User: The target is a nuclear transport factor 2 family protein from Streptomyces: MSQEHEDVSAAIDGELRLMDPAVRLSRSIAETLLDPEFVEIGASGRRWTYEEVLIALPDLDGGGADSPRYEPSGMTGVVLGPGLVHLTYETVIGGDRARRSSLWRRRAGETSWRMYYHQATPVPAGEEPRDRAPSDSG

The starting minibinder is: SEEARRELLELLRRYPPERAAREIVRVVKSGGLEYLRAAIRIVKEFPSRFSPEFRRDFYRFVRRHESIL

This is the structural model for those sequences.
């Protein structure tokens, strides 16, 4: 497997781990997957820094069975340069679709990949299925 | 914060359950992170005060509003 495939696979694995409730509820695990300079722009437009995310994650996932689960799809990665992978994909979370972009970074002299940037853009709900044009009655 | 928590608890005391739930969402939408976190804790602490439908919708709103990963 090429180095590019290995780098993309490592970033994808990290992305999927950050969707796992067990990881999101454990600060000690989650902090190994985020770059100290991490920033995210959430679906509401709210900006989150490294420390803010790590403090808030256990609260957000504290709903147990009431919390929606991630349904990721279409995960695609491209190596943009040494130690830099760009991932794009979609999620459905509780029926809400979002398109997502993240940058994963491996700093010089390190072996681990960490999420450097994440952005989620909501996809508006589709049209209701029952709305049909008035038919020609023959 | 304790201020956000007290304000949200007062809504639970003041209004019938369905109205209290709507007022909590309204305050959270305008109040920022500290109100959202207080609301999450209250819903977790008093689950019987909120319908199952409300709790599912609330956590969907949380995901939408926070957009953390």
């Amino acid at each position: 497997m090429s180095q590019e495939h290995e780098d993309v696979s490592a970033a994808i694995d990290g992305e999927l781990r950050l969707m796992d409730p067990a990881v999101r509820l454990s600060r000690s695990i989650a902090e190994t997957l985020l770059d100290p300079e991490f920033v995210e722009i959430g679906a509401s437009g709210r900006r989150w820094t490294y420390e803010e995310v790590l403090i808030a994650l256990p609260d957000l996932d504290g709903g147990g069975a009431d919390s929606p689960r991630y349904e990721p799809s279409g995960m695609t990665g491209v190596v943009l340069g040494p130690g830099l992978v760009h991932l794009t994909y979609e999620t459905v979370i509780g029926g809400d679709r979002a398109r997502r972009s993240s940058l994963w970074r491996r700093r010089a002299g390190e072996t681990s990949w960490r999420m450097y940037y994440h952005q989620a853009t909501p996809v508006p709900a589709g049209e209701e299925p029952r709305d049909r044009a008035p038919s020609d009655s023959g | 914060s304790e201020e956000a928590r007290r304000e949200l608890l007062e809504l639970l005391r003041r209004y019938p359950p369905e109205r209290a739930a709507r007022e909590i969402v309204r305050v959270v939408k305008s109040g920022g992170l500290e109100y959202l976190r207080a609301a999450i804790r209250i819903v977790k602490e008093f689950p019987s005060r909120f319908s199952p439908e409300f709790r599912r919708d609330f956590y969907r709103f949380v995901r939408r509003h926070e957009s953390i990963l």

What does the site look like?

Reply: The binder's tail, I68 and L69, lies among hydrophobic target residues, its backbone hydrogen-bonded to target R24, E40 and Y70. Binder helix 3 passes target W48 and D59, while helix 4 meets target L60, P68 and D96. All structures and binding changes here come from computation, with none measured. Each candidate is compared with its parent, the best design so far.

User: What happens with I68L and L69Y together?

Reply: The candidate ranks worse. In the parent, I68 rests against target W48, V53, L57 and L60, and L69 against target L18, F38, M115 and H118. The edited binder cannot be placed reliably, so new contacts are unknown and neither edit can be singled out.

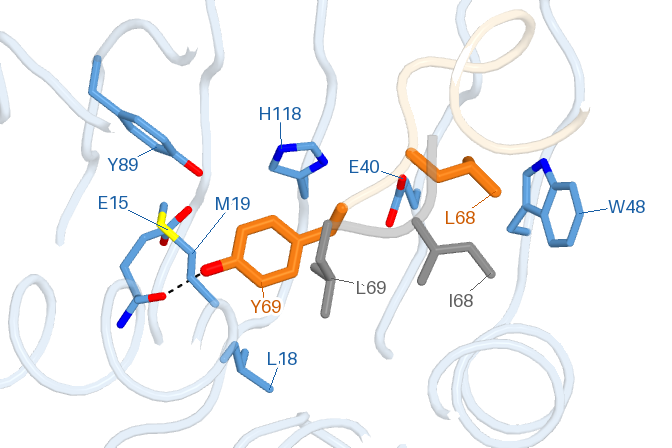
Binder edits I68L and L69Y, with old side chains gray, new ones orange, and target residues including L18, W48 and H118 blue. The close-ups each come from a single predicted structure, whose polar contacts are dashed; only those that persist from model to model count as bonds in the text.

User: And L69D?

Reply: It gives a predicted loss, with no dependable pose. Putting a charge where leucine meets target L18, F38 and M115 is plausibly costly.

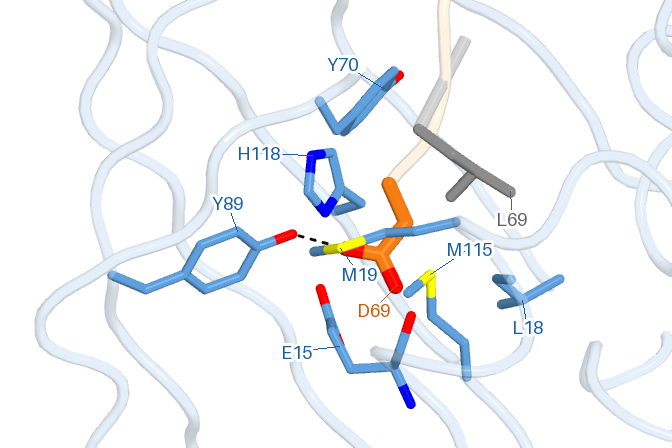
L69D with target L18, Y70, M115 and H118.

User: How about R37A with E66M?

Reply: This pair ranks worse. Binder R37, in helix 3, has no consistent partner, and E66, in helix 4, touches target L60. The candidate's placement is uncertain, leaving the loss unexplained.

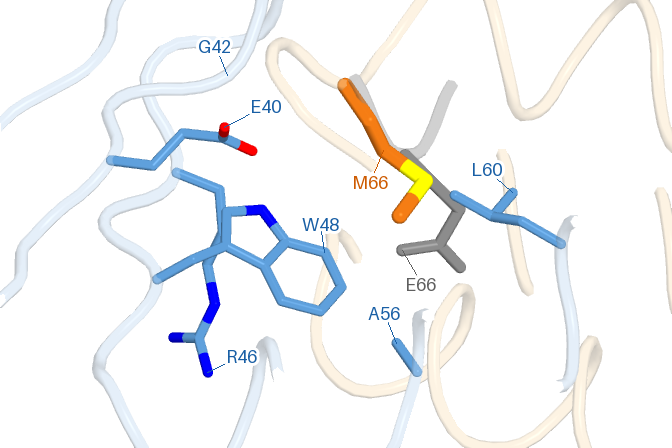
E66M with target R46, W48 and L60.

User: What does L36V do?

Reply: It brings a predicted gain and is carried forward. Leucine at this helix 3 position makes no lasting contact, whereas valine sits against target R46 and W48. Binder V28 also gains a backbone hydrogen bond to target R46, so the shorter side chain may let this region settle closer.

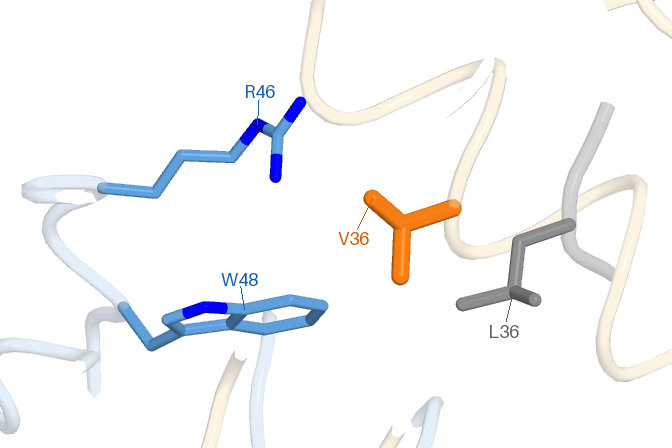
L36V with target R46 and W48.

User: And I40L, along the same helix?

Reply: The candidate ranks better and becomes the parent. Both side chains touch target D59 and L60, so leucine's different branching may simply fit better. Binder R63 also gains a hydrogen bond to the backbone of target P68.

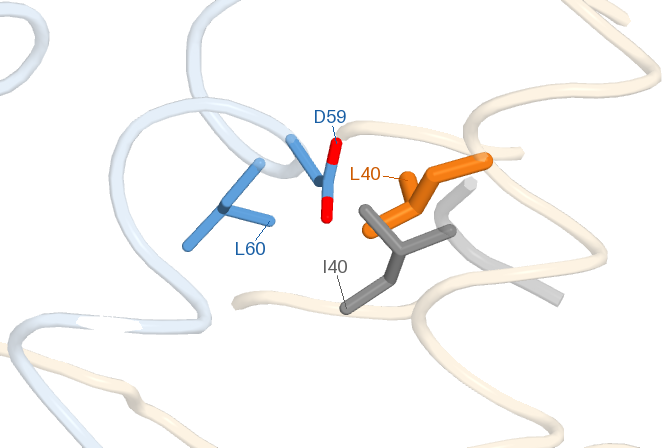
I40L beside target D59 and L60.

User: What about K44R?

Reply: The ranking is about level, and lysine stays. From helix 3 it leans on target G62, while arginine only grazes target P58, G62 and G63, finding no charged partner.

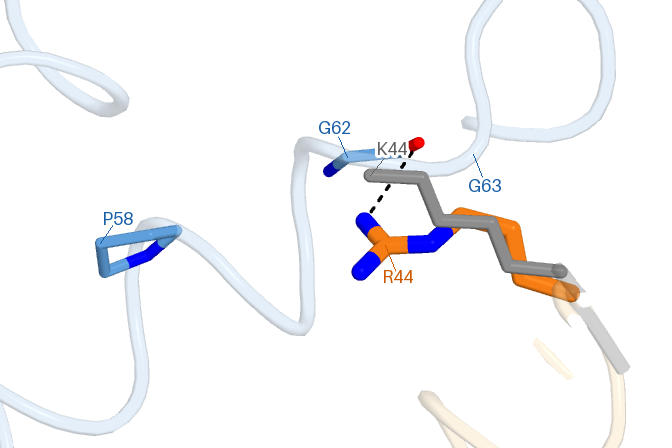
K44R near target P58, G62 and G63.

User: How does L33P fare?

Reply: It essentially ties with the parent and is not kept. Proline preserves leucine's contacts with target W48 and E52 and adds target R46. Position 33 begins helix 3, where proline is generally easier to accommodate than in mid-helix.

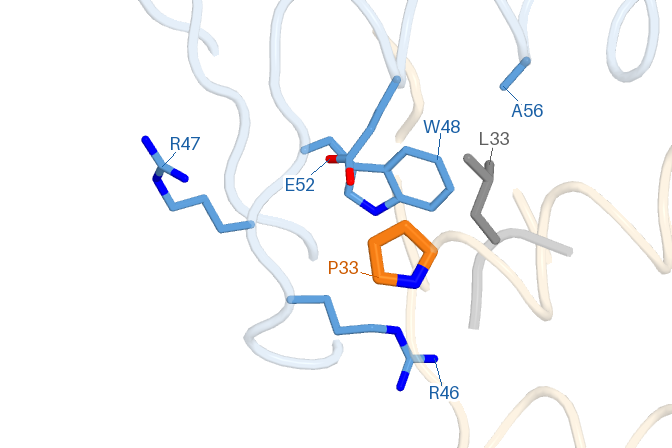
L33P with target R46, W48 and E52.

User: What comes of H65D?

Reply: A predicted gain makes this the new parent. In helix 4, aspartate keeps histidine's backbone hydrogen bonds to target A43 and S44 but drops the packing against S44. Binder Y59 and R63 lose contacts too, so the contacts do not explain the improvement.

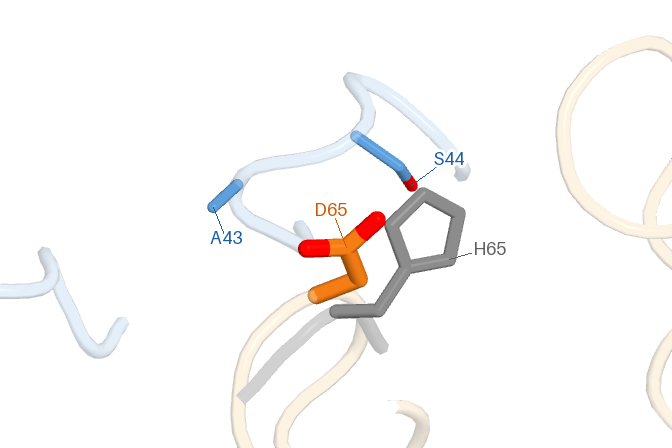
H65D beside target A43 and S44.

User: And R55L, also in helix 4?

Reply: Predicted binding is about unchanged, so the parent stands. A salt bridge to target D66 gives way to packing against the same residue, and binder Y59 regains contact with target G63. That salt bridge appears dispensable.

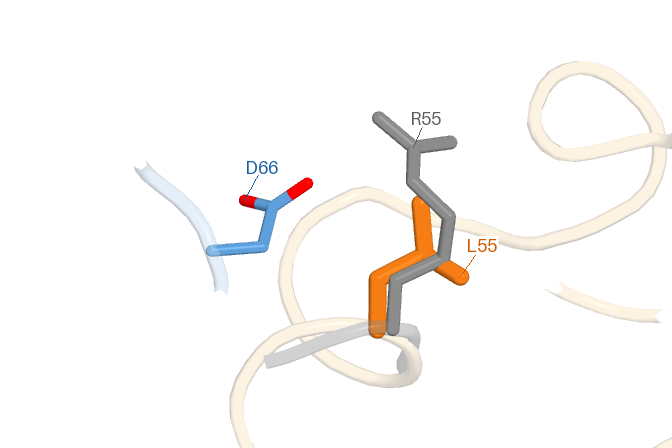
R55L beside target D66.

User: What about G32Y with R63M?

Reply: The predicted loss is large. Binder loop position 32 only brushes target R46 either way. In helix 4, R63 forms a salt bridge with target D61 and a hydrogen bond to the backbone of target L60. Methionine loses both, although it contacts target L60, P68, Y70 and I93 and removes a positive charge near target R24. The lost polar bonds may matter, but so may the loss of a flexible loop glycine.

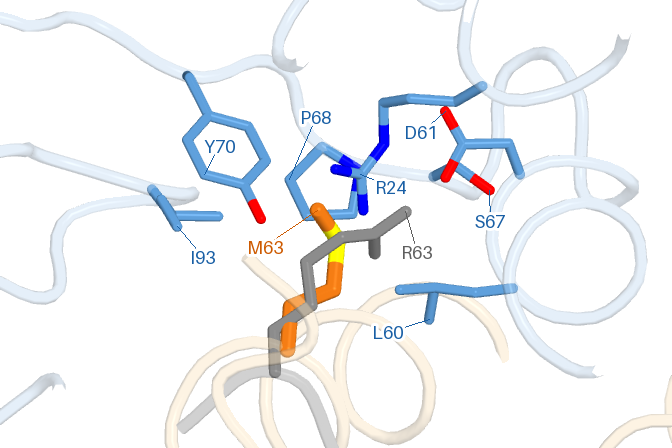
R63M with target R24, L60, D61 and P68.

User: What if V36L restores the original leucine?

Reply: It ranks worse, so valine remains. Leucine keeps contact with target W48 but not R46, and binder K44 loses a salt bridge to target D59 as binder R37 gains one. Both directions of this swap favor valine, probably for its compact shape.

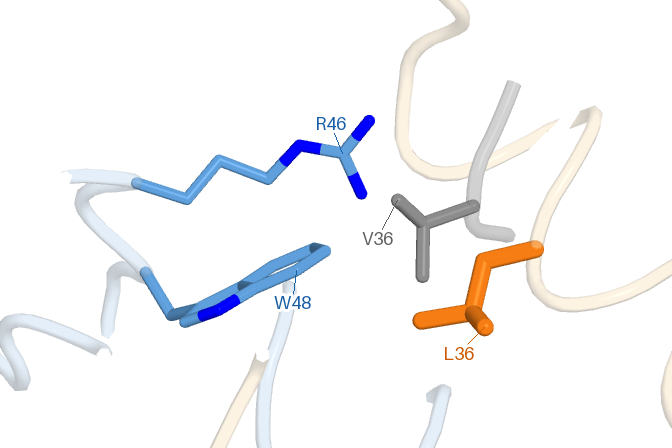
V36L with target R46 and W48.

User: How do L33P and R37I do together?

Reply: They rank better, and both are carried forward. Proline again adds target R46 to its contacts with W48 and E52. Isoleucine retains the contacts arginine has in this parent, target W48 and I55, and adds target E52. Binder K29 and Y59 gain hydrogen bonds to target R46 and G63, respectively. Since L33P alone is neutral on an earlier parent, the gain may come from isoleucine or from the combination; no candidate isolates R37I.

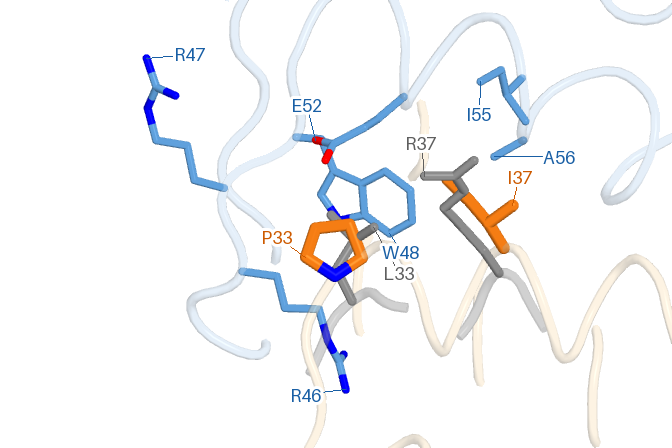
L33P and R37I with target R46, W48, E52 and I55.

User: What does P47R change?

Reply: The ranking hardly moves, and proline stays. This binder loop position goes from having no regular partner to forming a salt bridge with target D66, while binder Y59 loses its hold on target G63. These changes may offset each other.

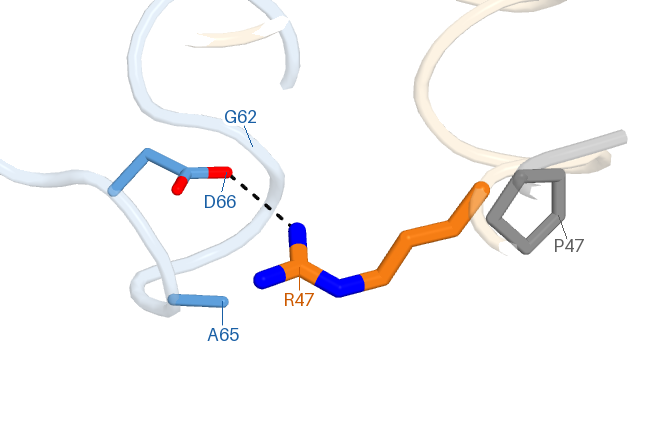
P47R near target G62, A65 and D66.

User: And K44R on this parent?

Reply: Again it comes out about even and is not adopted. Lysine here already touches target G62 and forms a salt bridge with target D59. Arginine does the same and also reaches target G63, suggesting that either positive side chain serves.

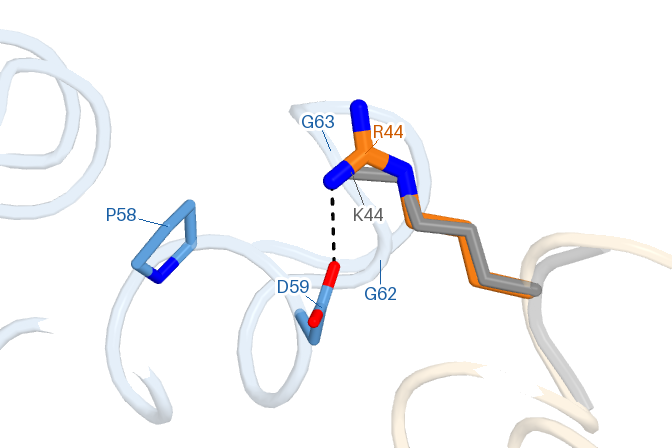
K44R with target D59, G62 and G63.

User: What happens with R63H?

Reply: It ranks far worse. Histidine keeps arginine's packing against target L60 and P68 and even adds a hydrogen bond to target Y70, so the local contacts do not explain the drop. Elsewhere, contacts shift both ways, with binder K44, Y59 and D65 losing some. Arginine's length or charge may matter, which would also fit the candidate containing R63M.

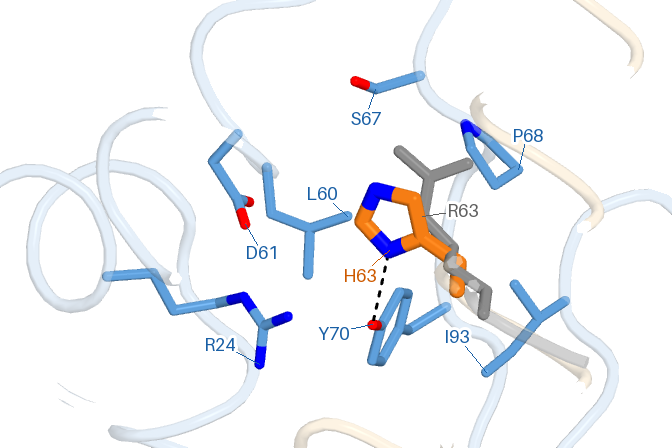
R63H with target L60, P68 and Y70.

User: How about S67L in the binder's tail?

Reply: The result is a predicted loss. Serine hydrogen-bonds to target R100, whereas leucine merely skims target E40 and H118. It seems to give up a polar bond for little packing in return.

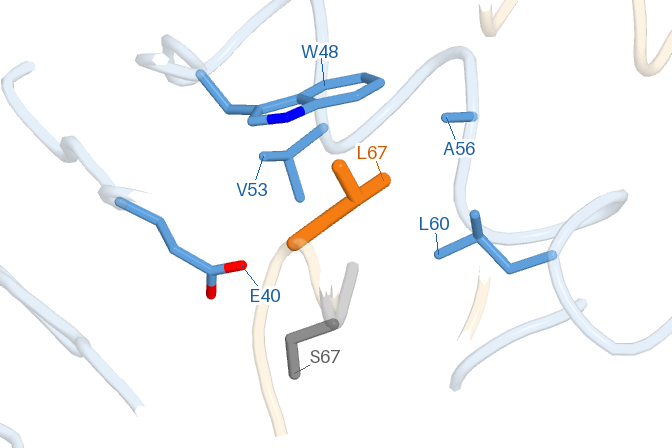
S67L, with the old binder laid onto the new pose, near target E40, W48 and L60.

User: And R55L combined with E66H?

Reply: That candidate ranks worse. Leucine loses arginine's hydrogen bond to the backbone of target G63 and finds no replacement. At binder position 66, histidine still contacts target S44, R46 and W48, but trades glutamate's salt bridge to R46 for a hydrogen bond and loses the hydrogen bond to W48. The missing negative charge is a plausible cause, though R55L's neutral result comes from a different parent.

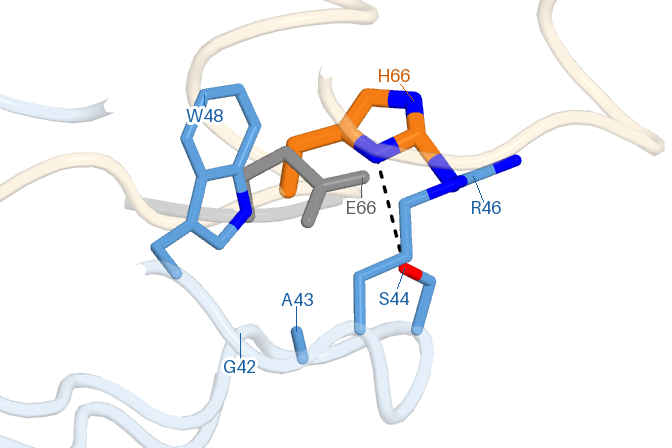
E66H with target S44, R46 and W48.

User: What does R60E do?

Reply: It produces a predicted loss, and the parent is retained. Binder R60, in helix 4, forms a salt bridge with target D96, while glutamate has no persistent contact. Reversing the charge probably turns attraction into repulsion.

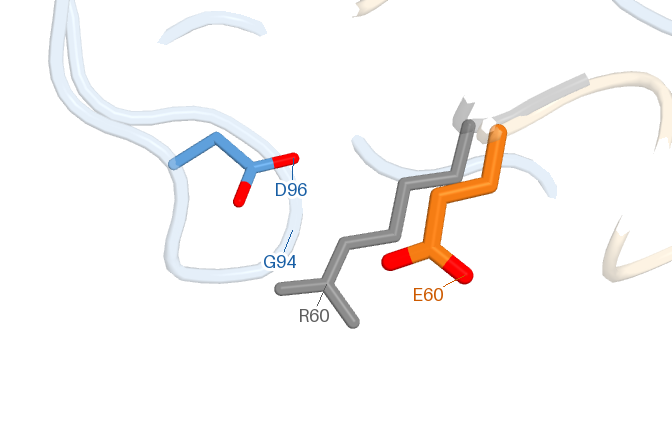
R60E near target G94 and D96.

User: Which design is best overall?

Reply: The one carrying L33P, L36V, R37I, I40L and H65D ranks far better than the start, with a confidently predicted interface: SEEARRELLELLRRYPPERAAREIVRVVKSGGPEYVIAALRIVKEFPSRFSPEFRRDFYRFVRRDESIL

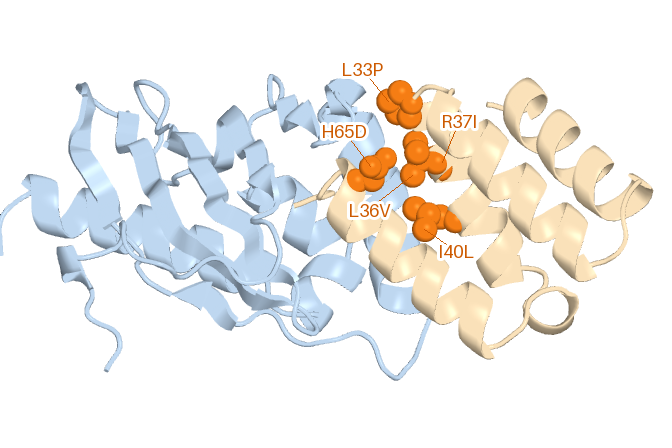
The whole final complex, with the target pale blue, the binder pale orange and side chains that differ from the start as orange spheres.

User: What does this target want from a binder?

Reply: The predictions favor a hydrophobic tail, with binder I68 and L69 against the nonpolar surface around target L18, F38 and V53, and their backbone bonded to target R24, E40 and Y70. On helix 3, they favor compact nonpolar side chains, P33, V36 and I37, around target W48, with L40 against target L60 and lysine or arginine at 44 facing target D59.

Along helix 4 and just beyond, the preferred side chains are largely polar: R60 for target D96, R63 beside target L60 and P68, D65 by target A43 and S44, E66 for target R46, and S67 for target R100.

The predictions argue against aspartate at binder position 69, glutamate at 60, leucine at 36 or 67, and especially replacing R63, the change shared by both large predicted losses. Extra contacts alone, even a new salt bridge to target D66, do not ensure a better ranking.